# Fitting a minibinder to ribonuclease P protein

How can a small protein grip a surface where oily side chains sit beside positive charges and exposed backbone? Burying the oily groups is favorable, but each polar group that loses its water needs a new partner. That is the problem posed by this site on our target, the ribonuclease P protein component from Bacillota.

Target sequence: MKKEYRVKKSQEFAEIMNYKKFYTCPSFAIYVKPRKEDHARVGISVGKKMGKAVVRNKIKRQVRMMVQDIYSFEEKFDTIILVRVKYHEENYINNKKLLERLVKKVKI

Starting minibinder, 70 residues: DPLLAILFAAAELALEDAKREMGGASIDTLADAAADRMADIVDDILGDSSKYRRYRRIAKRYLRRYLRQQ

Folding the sequences together gives this model.
Amino acid sequence: MKKEYRVKKSQEFAEIMNYKKFYTCPSFAIYVKPRKEDHARVGISVGKKMGKAVVRNKIKRQVRMMVQDIYSFEEKFDTIILVRVKYHEENYINNKKLLERLVKKVKI
Amino acid sequence: DPLLAILFAAAELALEDAKREMGGASIDTLADAAADRMADIVDDILGDSSKYRRYRRIAKRYLRRYLRQQ
Repeated sequence: MKKEYRVKKSQEFAEIMNYKKFYTCPSFAIYVKPRKEDHARVGISVGKKMGKAVVRNKIKRQVRMMVQDIYSFEEKFDTIILVRVKYHEENYINNKKLLERLVKKVKI
Repeated sequence: DPLLAILFAAAELALEDAKREMGGASIDTLADAAADRMADIVDDILGDSSKYRRYRRIAKRYLRRYLRQQ
């Protein structure tokens, strides 16, 4: 995922999450806010309850791959993706379908 | 402080998760579980575990007050 499409700074996570519009499914929660730039940006958070660093890094890589397939980055909103413990209970393809379905619910 | 803003923005989600998993639990039990999740989100975004206990304590205090006023 290109660097310009990433949300990395804690201030930017705060701005998006404080818009307080979120959607959930078993494996993910997403916070959304009208985009700040002329393109969409995505941030990803994987908490320590998901596993050790190697496992968390693997999950972040997998979710970035899902985002690259789901997003055109022409979307009108920025997104923070929070990965939930039930992620472990689904394979990659099913988790990607869950994330895609969740993103398609966004109304801004 | 952006980390505190993140912490409090996660409260509603964290409470939803705690209530779904342990509905009927005491205020202290719900606040404890939800505070863990709020601090975990901040910890991951910060990339440093040194402040986890501090943010968890702040979150739990906030959640106990919030739940008592419901």

Nothing here is measured: every structure and outcome comes from a computational prediction. Each variant is built on the best design so far, the incumbent, and its substitutions carry forward only if it beats that design.

## The two contact helices

Q: Is the A5→I, E16→M, D43→E variant predicted to outperform the starting design at binding?

A: Yes, by a wide margin, and it becomes the incumbent. On the binder's first helix, I5 trades a backbone hydrogen bond to target N18 for packing against target A14 and N18. M16 replaces a charged neighbor of target F22 with an oily one. On the second helix, E43 keeps the salt bridge to target K48. Better nonpolar coverage may explain the gain, though no substitution is isolated.

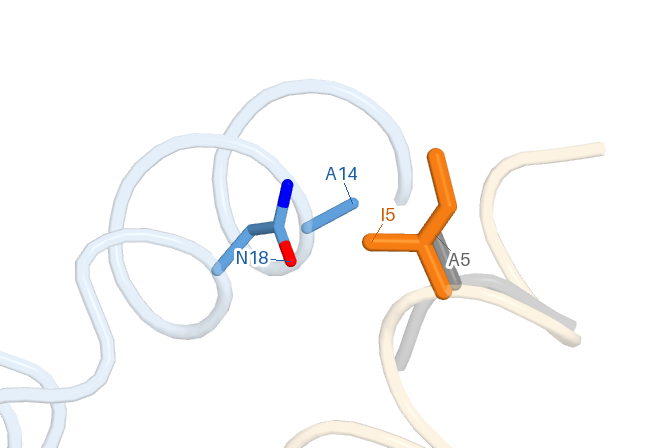
A5→I beside target A14 and N18, with the old side chain gray, the new one orange and target residues blue. These views use one predicted model apiece and draw its polar contacts as dashes; the description keeps to bonds found in a majority of the models.

Q: What is the predicted effect of L13→V with E43→S on binding?

A: Neutral, so the incumbent stays. Valine still reaches target F22, A29 and Y31. Serine gives up the salt bridge to target K48, but new contacts, including one between binder E21 and target K49, may compensate.

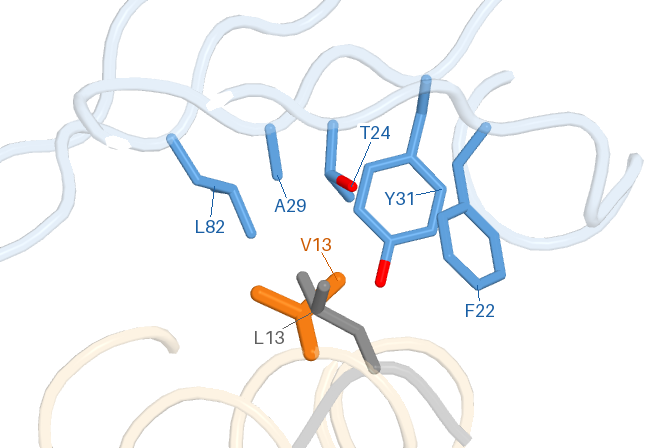
L13→V among target F22, T24, A29, Y31 and L82.

Q: Is the I41→V, I45→T variant expected to bind worse than the incumbent?

A: Yes, it is worse. Binder V41 keeps target L82 and adds M17, while binder T45 still meets target S10 and F13. Lost partners cannot explain the result; perhaps the smaller, less oily side chains cover this patch less well.

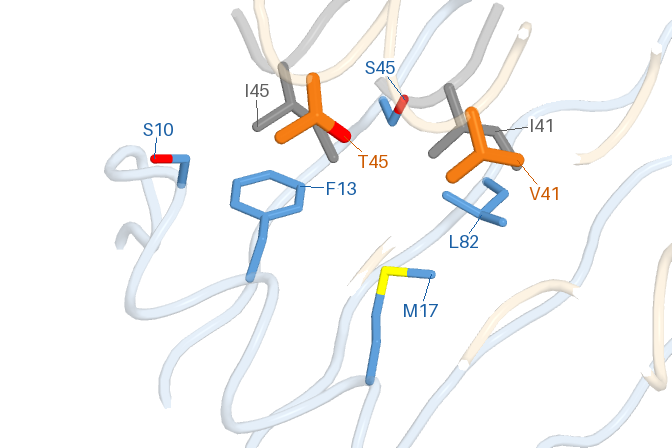
I45→T and I41→V near target S10, F13, M17, S45 and L82.

## The target's S45 strand and M17 patch

Q: For modelled binding, is A10→Q with D44→P an upgrade or a downgrade?

A: A severe downgrade, with no reliable bound structure. In the incumbent, A10 only grazes target M17 and Y31, but D44 hydrogen-bonds to target S45 and the V46 backbone and pairs with target K60. Proline cannot supply those polar interactions and may distort the helix.

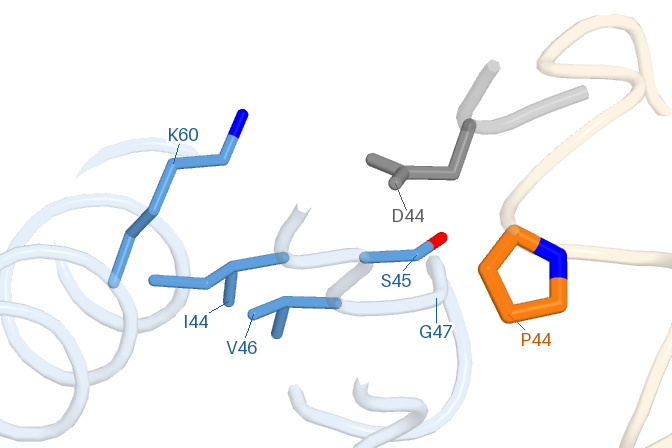
Binder D44→P beside target I44, S45, V46, G47 and K60.

Q: Should the A9→D, R20→Y, D44→V variant be considered a predicted downgrade?

A: Yes, a large one, and its placement is uncertain. Tyrosine removes a positive charge near target R84, but valine removes the carboxylate that engages target S45 and K60. Aspartate also puts a charge where binder A9 rests against target M17, a probable cost.

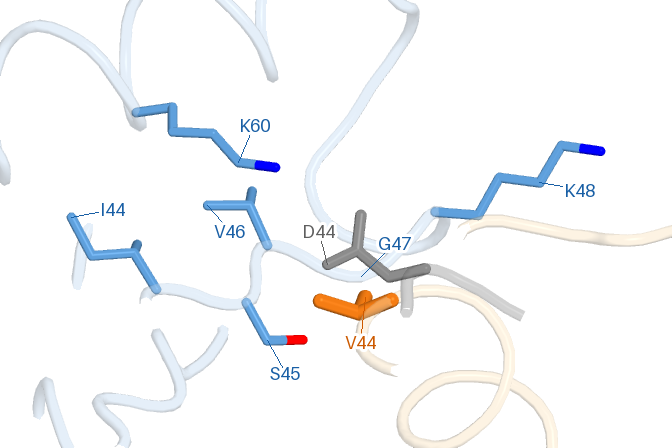
D44→V, with the variant laid onto the earlier design's pose, near target S45, V46 and K60.

Q: Is the I6→W, A9→L variant likely to gain or lose affinity?

A: It is predicted to lose a great deal, and no convincing complex emerges. Binder I6 ordinarily nestles among target S10, F13, A14 and M17, with binder A9 also against that methionine. Enlarging both may hold the helix off the surface.

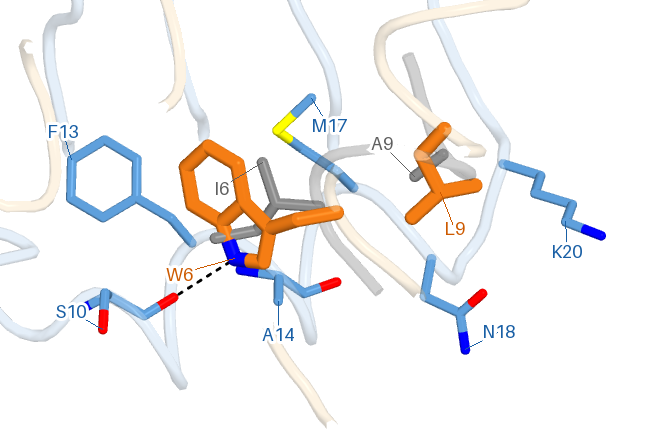
A9→L and I6→W near target S10, F13, A14, M17, N18 and K20.

Q: Does the P2→F, A9→V, I45→H variant outperform the incumbent in computed binding?

A: No, it underperforms badly, without a dependable pose. In the incumbent, P2 touches target Q11, A9 touches target M17, and I45 lies against target S10 and F13. Crowding at position 9 and added polarity at position 45 are both plausible causes.

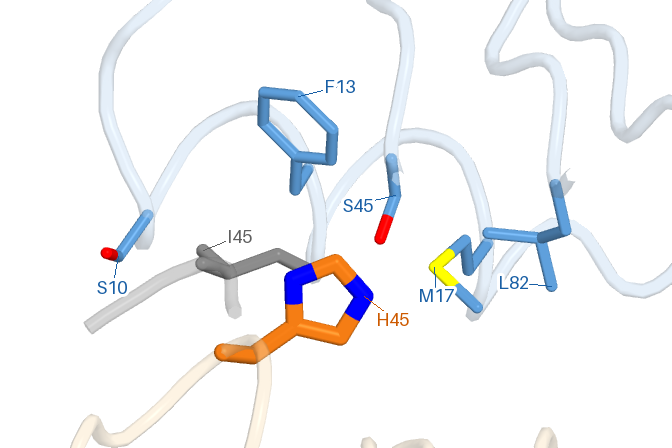
I45→H beside target S10, F13, M17, S45 and L82.

Q: What is the expected effect of A9→V, R37→V and I45→L on binding?

A: Strongly negative, leaving the binding geometry unresolved. Removing binder R37 should ease repulsion from target K49, and leucine keeps an oily group where isoleucine meets target F13. Suspicion again falls on enlarging binder A9 beside target M17, although leucine's different shape could matter too.

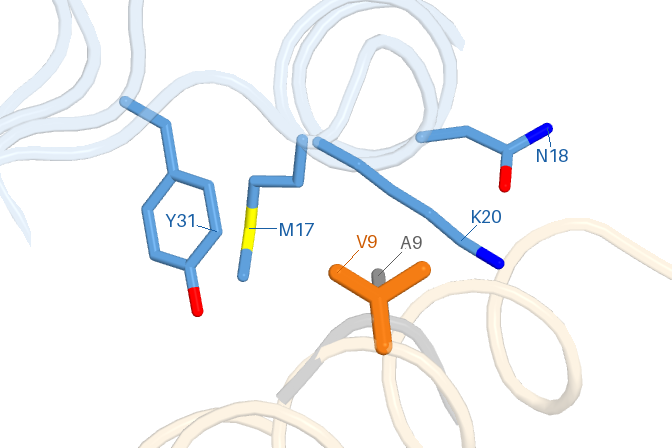
A9→V near target M17, N18, K20 and Y31.

## The basic rim and the nonpolar center

Q: Is the D17→E, R20→Q, D40→Y variant predicted to be worse at binding?

A: Yes, it is worse, despite attractive local contacts. Binder E17 retains the salt bridge to target R84, Q20 replaces repulsion from that arginine with a hydrogen bond, and Y40 leans on target K48 and K49. Binder I41 loses target L82, however, which may outweigh those additions.

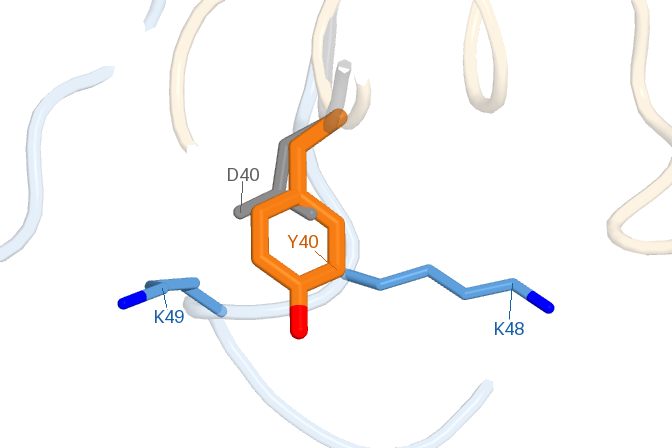
D40→Y beside target K48 and K49.

Q: Is P2→D with A9→P an upgrade or a downgrade for predicted binding?

A: A steep downgrade. Binder position 2 lets go of target Q11. P9 keeps alanine's contacts with target M17 and Y31, but binder I6 loses target S10, F13 and M17. A proline within the helix may be disturbing the packing one turn away.

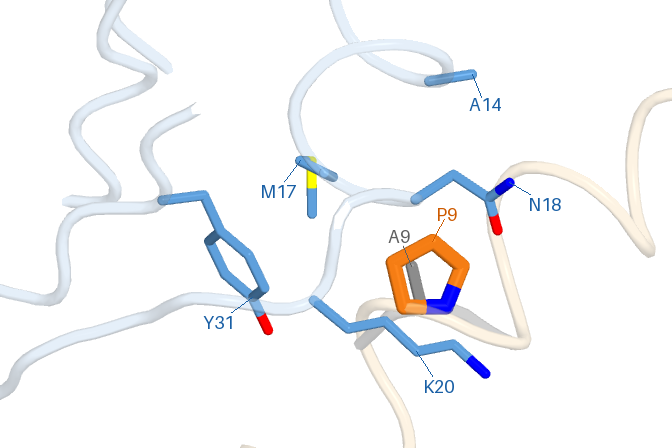
A9→P among target A14, M17, N18, K20 and Y31.

Q: Should we count E43→D with I45→G as a downgrade in modelled binding?

A: Yes, a major one. Binder D43 makes no lasting contact, and glycine has no side chain to cover target S10 and F13. The binder shifts, with its I6 leaving target F13 and M17. Since an earlier variant loses the K48 salt bridge without net harm, glycine is the likelier cause.

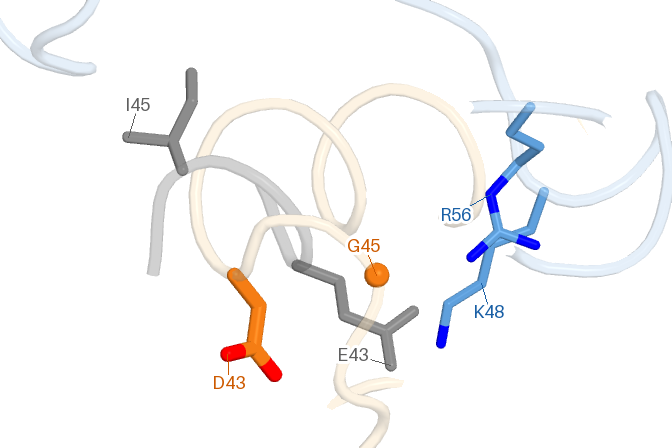
I45→G and E43→D, with the old binder laid onto the new pose, near target K48 and R56.

## The F22 face and the binder's N-terminal end

Q: Would the E12→V, L13→T, I45→M variant be expected to gain or lose affinity?

A: To lose it, heavily, and no trustworthy pose is found. Binder E12 and L13 normally share target F22, and I45 meets target F13. Threonine is about the size of the valine tolerated at position 13, so its hydroxyl may be unwelcome, but the other substitutions cloud that inference.

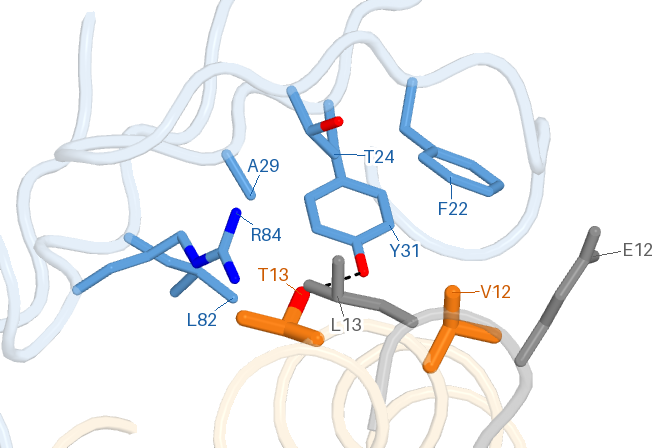
L13→T and E12→V near target F22, T24, A29, Y31, L82 and R84.

Q: Is the P2→S, I5→S, M16→E variant predicted to outperform the incumbent?

A: No, it falls far short. Binder S2 only brushes target Q11, S5 exchanges packing on target A14 and N18 for a backbone hydrogen bond, and E16 scarcely reaches target F22. Polar groups appear to be poor replacements for this set of nonpolar contacts.

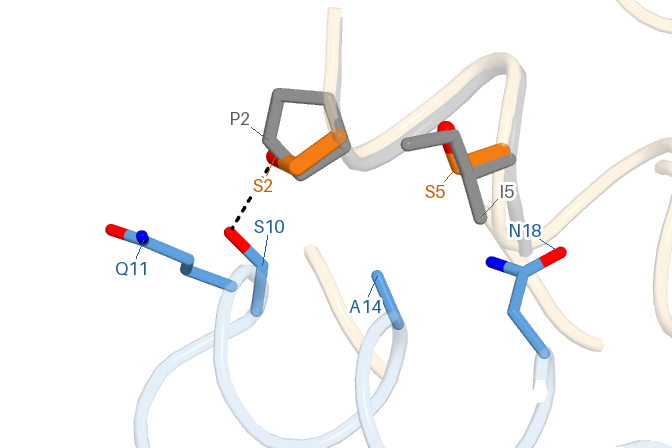
P2→S and I5→S beside target S10, Q11, A14 and N18.

Q: What effect do P2→W, I5→Q and L13→G have on computed binding?

A: A sharply negative one, with no credible docked arrangement. Glycine removes the side chain spanning target F22, A29 and Y31 and tends to loosen helices. Glutamine adds polarity near target A14, and tryptophan adds bulk near target Q11, so the blame cannot be divided.

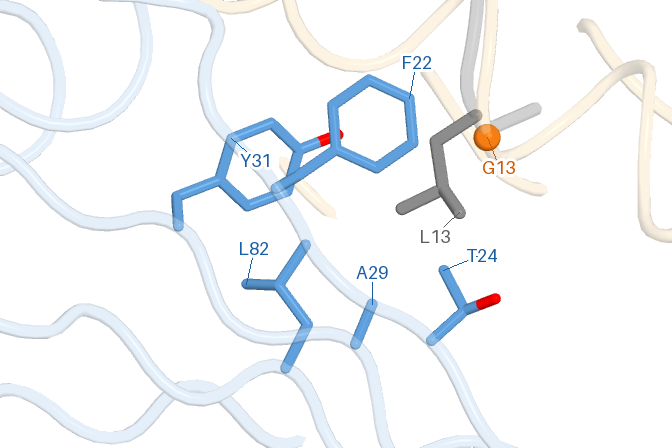
L13→G among target F22, T24, A29, Y31 and L82.

## Around target F13 and the neighboring strands

Q: Is the E12→Y, E43→V, D44→I variant modelled as a worse binder?

A: Yes, far worse. The salt bridges to target K48 and K60 disappear and the binder moves. Its I44 now lies against target F13, M17, S45 and L82, while its Y12 meets target K20 instead of F22. The new oily contacts apparently cannot replace the polar network.

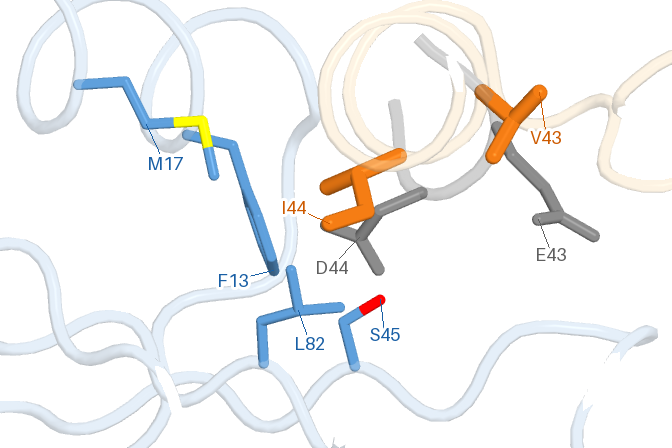
D44→I and E43→V, with the old binder laid onto the new pose, near target F13, M17, S45 and L82.

Q: For expected binding, is L3→K with I6→H an upgrade or a downgrade?

A: A large downgrade. Binder position 3 loses only a glancing touch on target S10. Histidine hydrogen-bonds to the target S10 backbone but lacks isoleucine's contacts with target F13 and M17, and binder I5 disengages too. That lost packing is the likely cost.

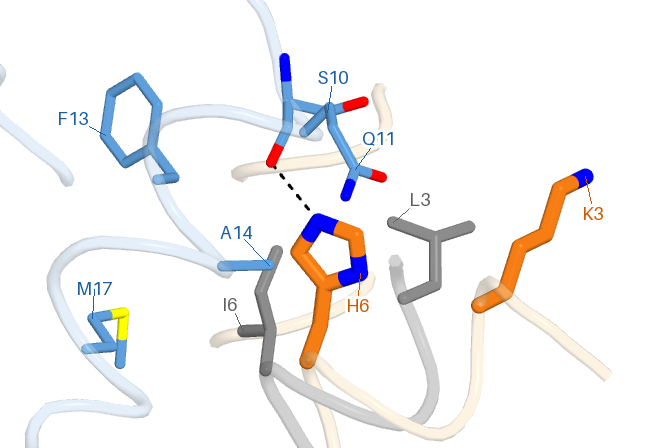
I6→H and L3→K beside target S10, Q11, F13, A14 and M17.

Q: Do the predictions make I6→Q, L13→R and S49→D a downgrade?

A: Yes, a substantial one, and the binder cannot be placed with confidence. Its loop residue S49 merely skims target K48 in the incumbent, whereas I6 and L13 cover the patches around target F13 and F22. Burying an amide and a charge there is probably expensive.

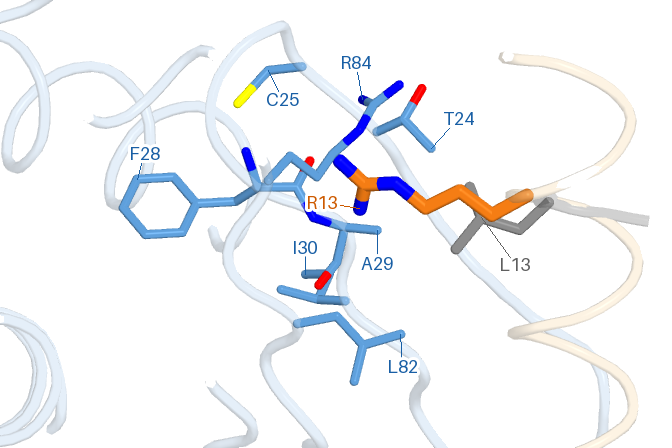
L13→R, with the variant laid onto the earlier design's pose, near target T24, A29, L82 and R84.

## The edges of the interface

Q: Is the P2→S, I5→A, M16→E variant likely to gain or lose affinity?

A: The prediction is a large loss. Packing against target Q11, A14, N18 and F22 fades to marginal contact at the substituted positions. Binder residues 5 and 16 are back to their starting identities, which supports the value of I5 and M16, though P2→S may contribute.

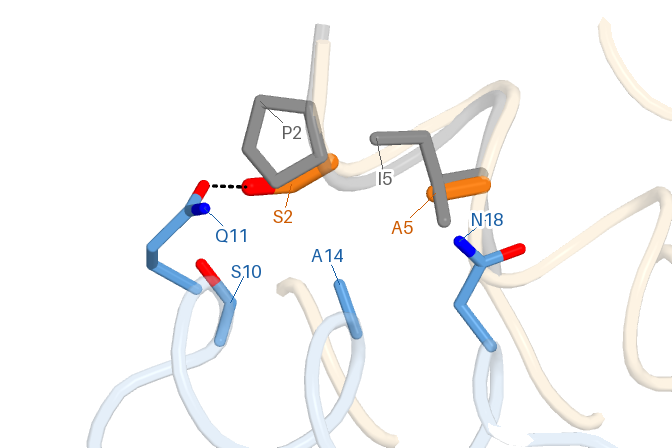
P2→S and I5→A near target S10, Q11, A14 and N18.

Q: Does the L3→S, G23→P variant outperform the incumbent in predicted binding?

A: Yes, and it becomes the incumbent. Binder L3 only grazes target S10, and neither new residue holds a target contact, so direct interactions do not explain the gain. Elsewhere, binder D36 gains a salt bridge to target K49 and D40 a hydrogen bond to the target K48 backbone, while binder P2 leaves target Q11. Proline might help by stiffening the binder's loop.

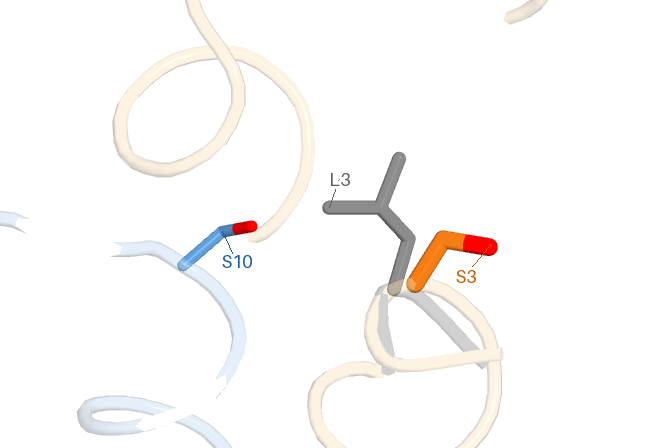
L3→S near target S10.

## What this target wants

The best design combines L3→S, A5→I, E16→M, G23→P and D43→E, and is predicted to bind far better than the start.

Final sequence: DPSLIILFAAAELALMDAKREMPGASIDTLADAAADRMADIVEDILGDSSKYRRYRRIAKRYLRRYLRQQ

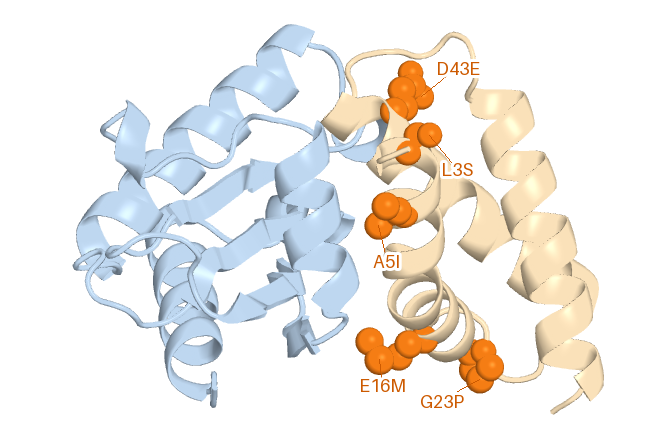
The final complex, with the target pale blue, the binder pale orange and side chains that differ from the start as orange spheres.

The predictions favor a nonpolar stripe along the binder's first helix: I5 against target A14 and N18, I6 against target F13 and M17, and L13 and M16 over target F22. Valine appears tolerable at binder position 13. Position 9 seems best left as alanine, since every variant replacing it fares far worse.

On the second helix, they favor isoleucines at 41 and 45 and aspartate at 44, which engages target S45, V46 and K60. Binder D17, D36 and E43 pair with target R84, K49 and K48 respectively, though the last pairing looks dispensable.

Because every variant bundles substitutions, these preferences remain inferences. Taken together, the predictions argue against polar groups in the nonpolar stripe, extra bulk at position 9, proline or glycine within the contact helices, and any trade of binder D44 for an oily side chain.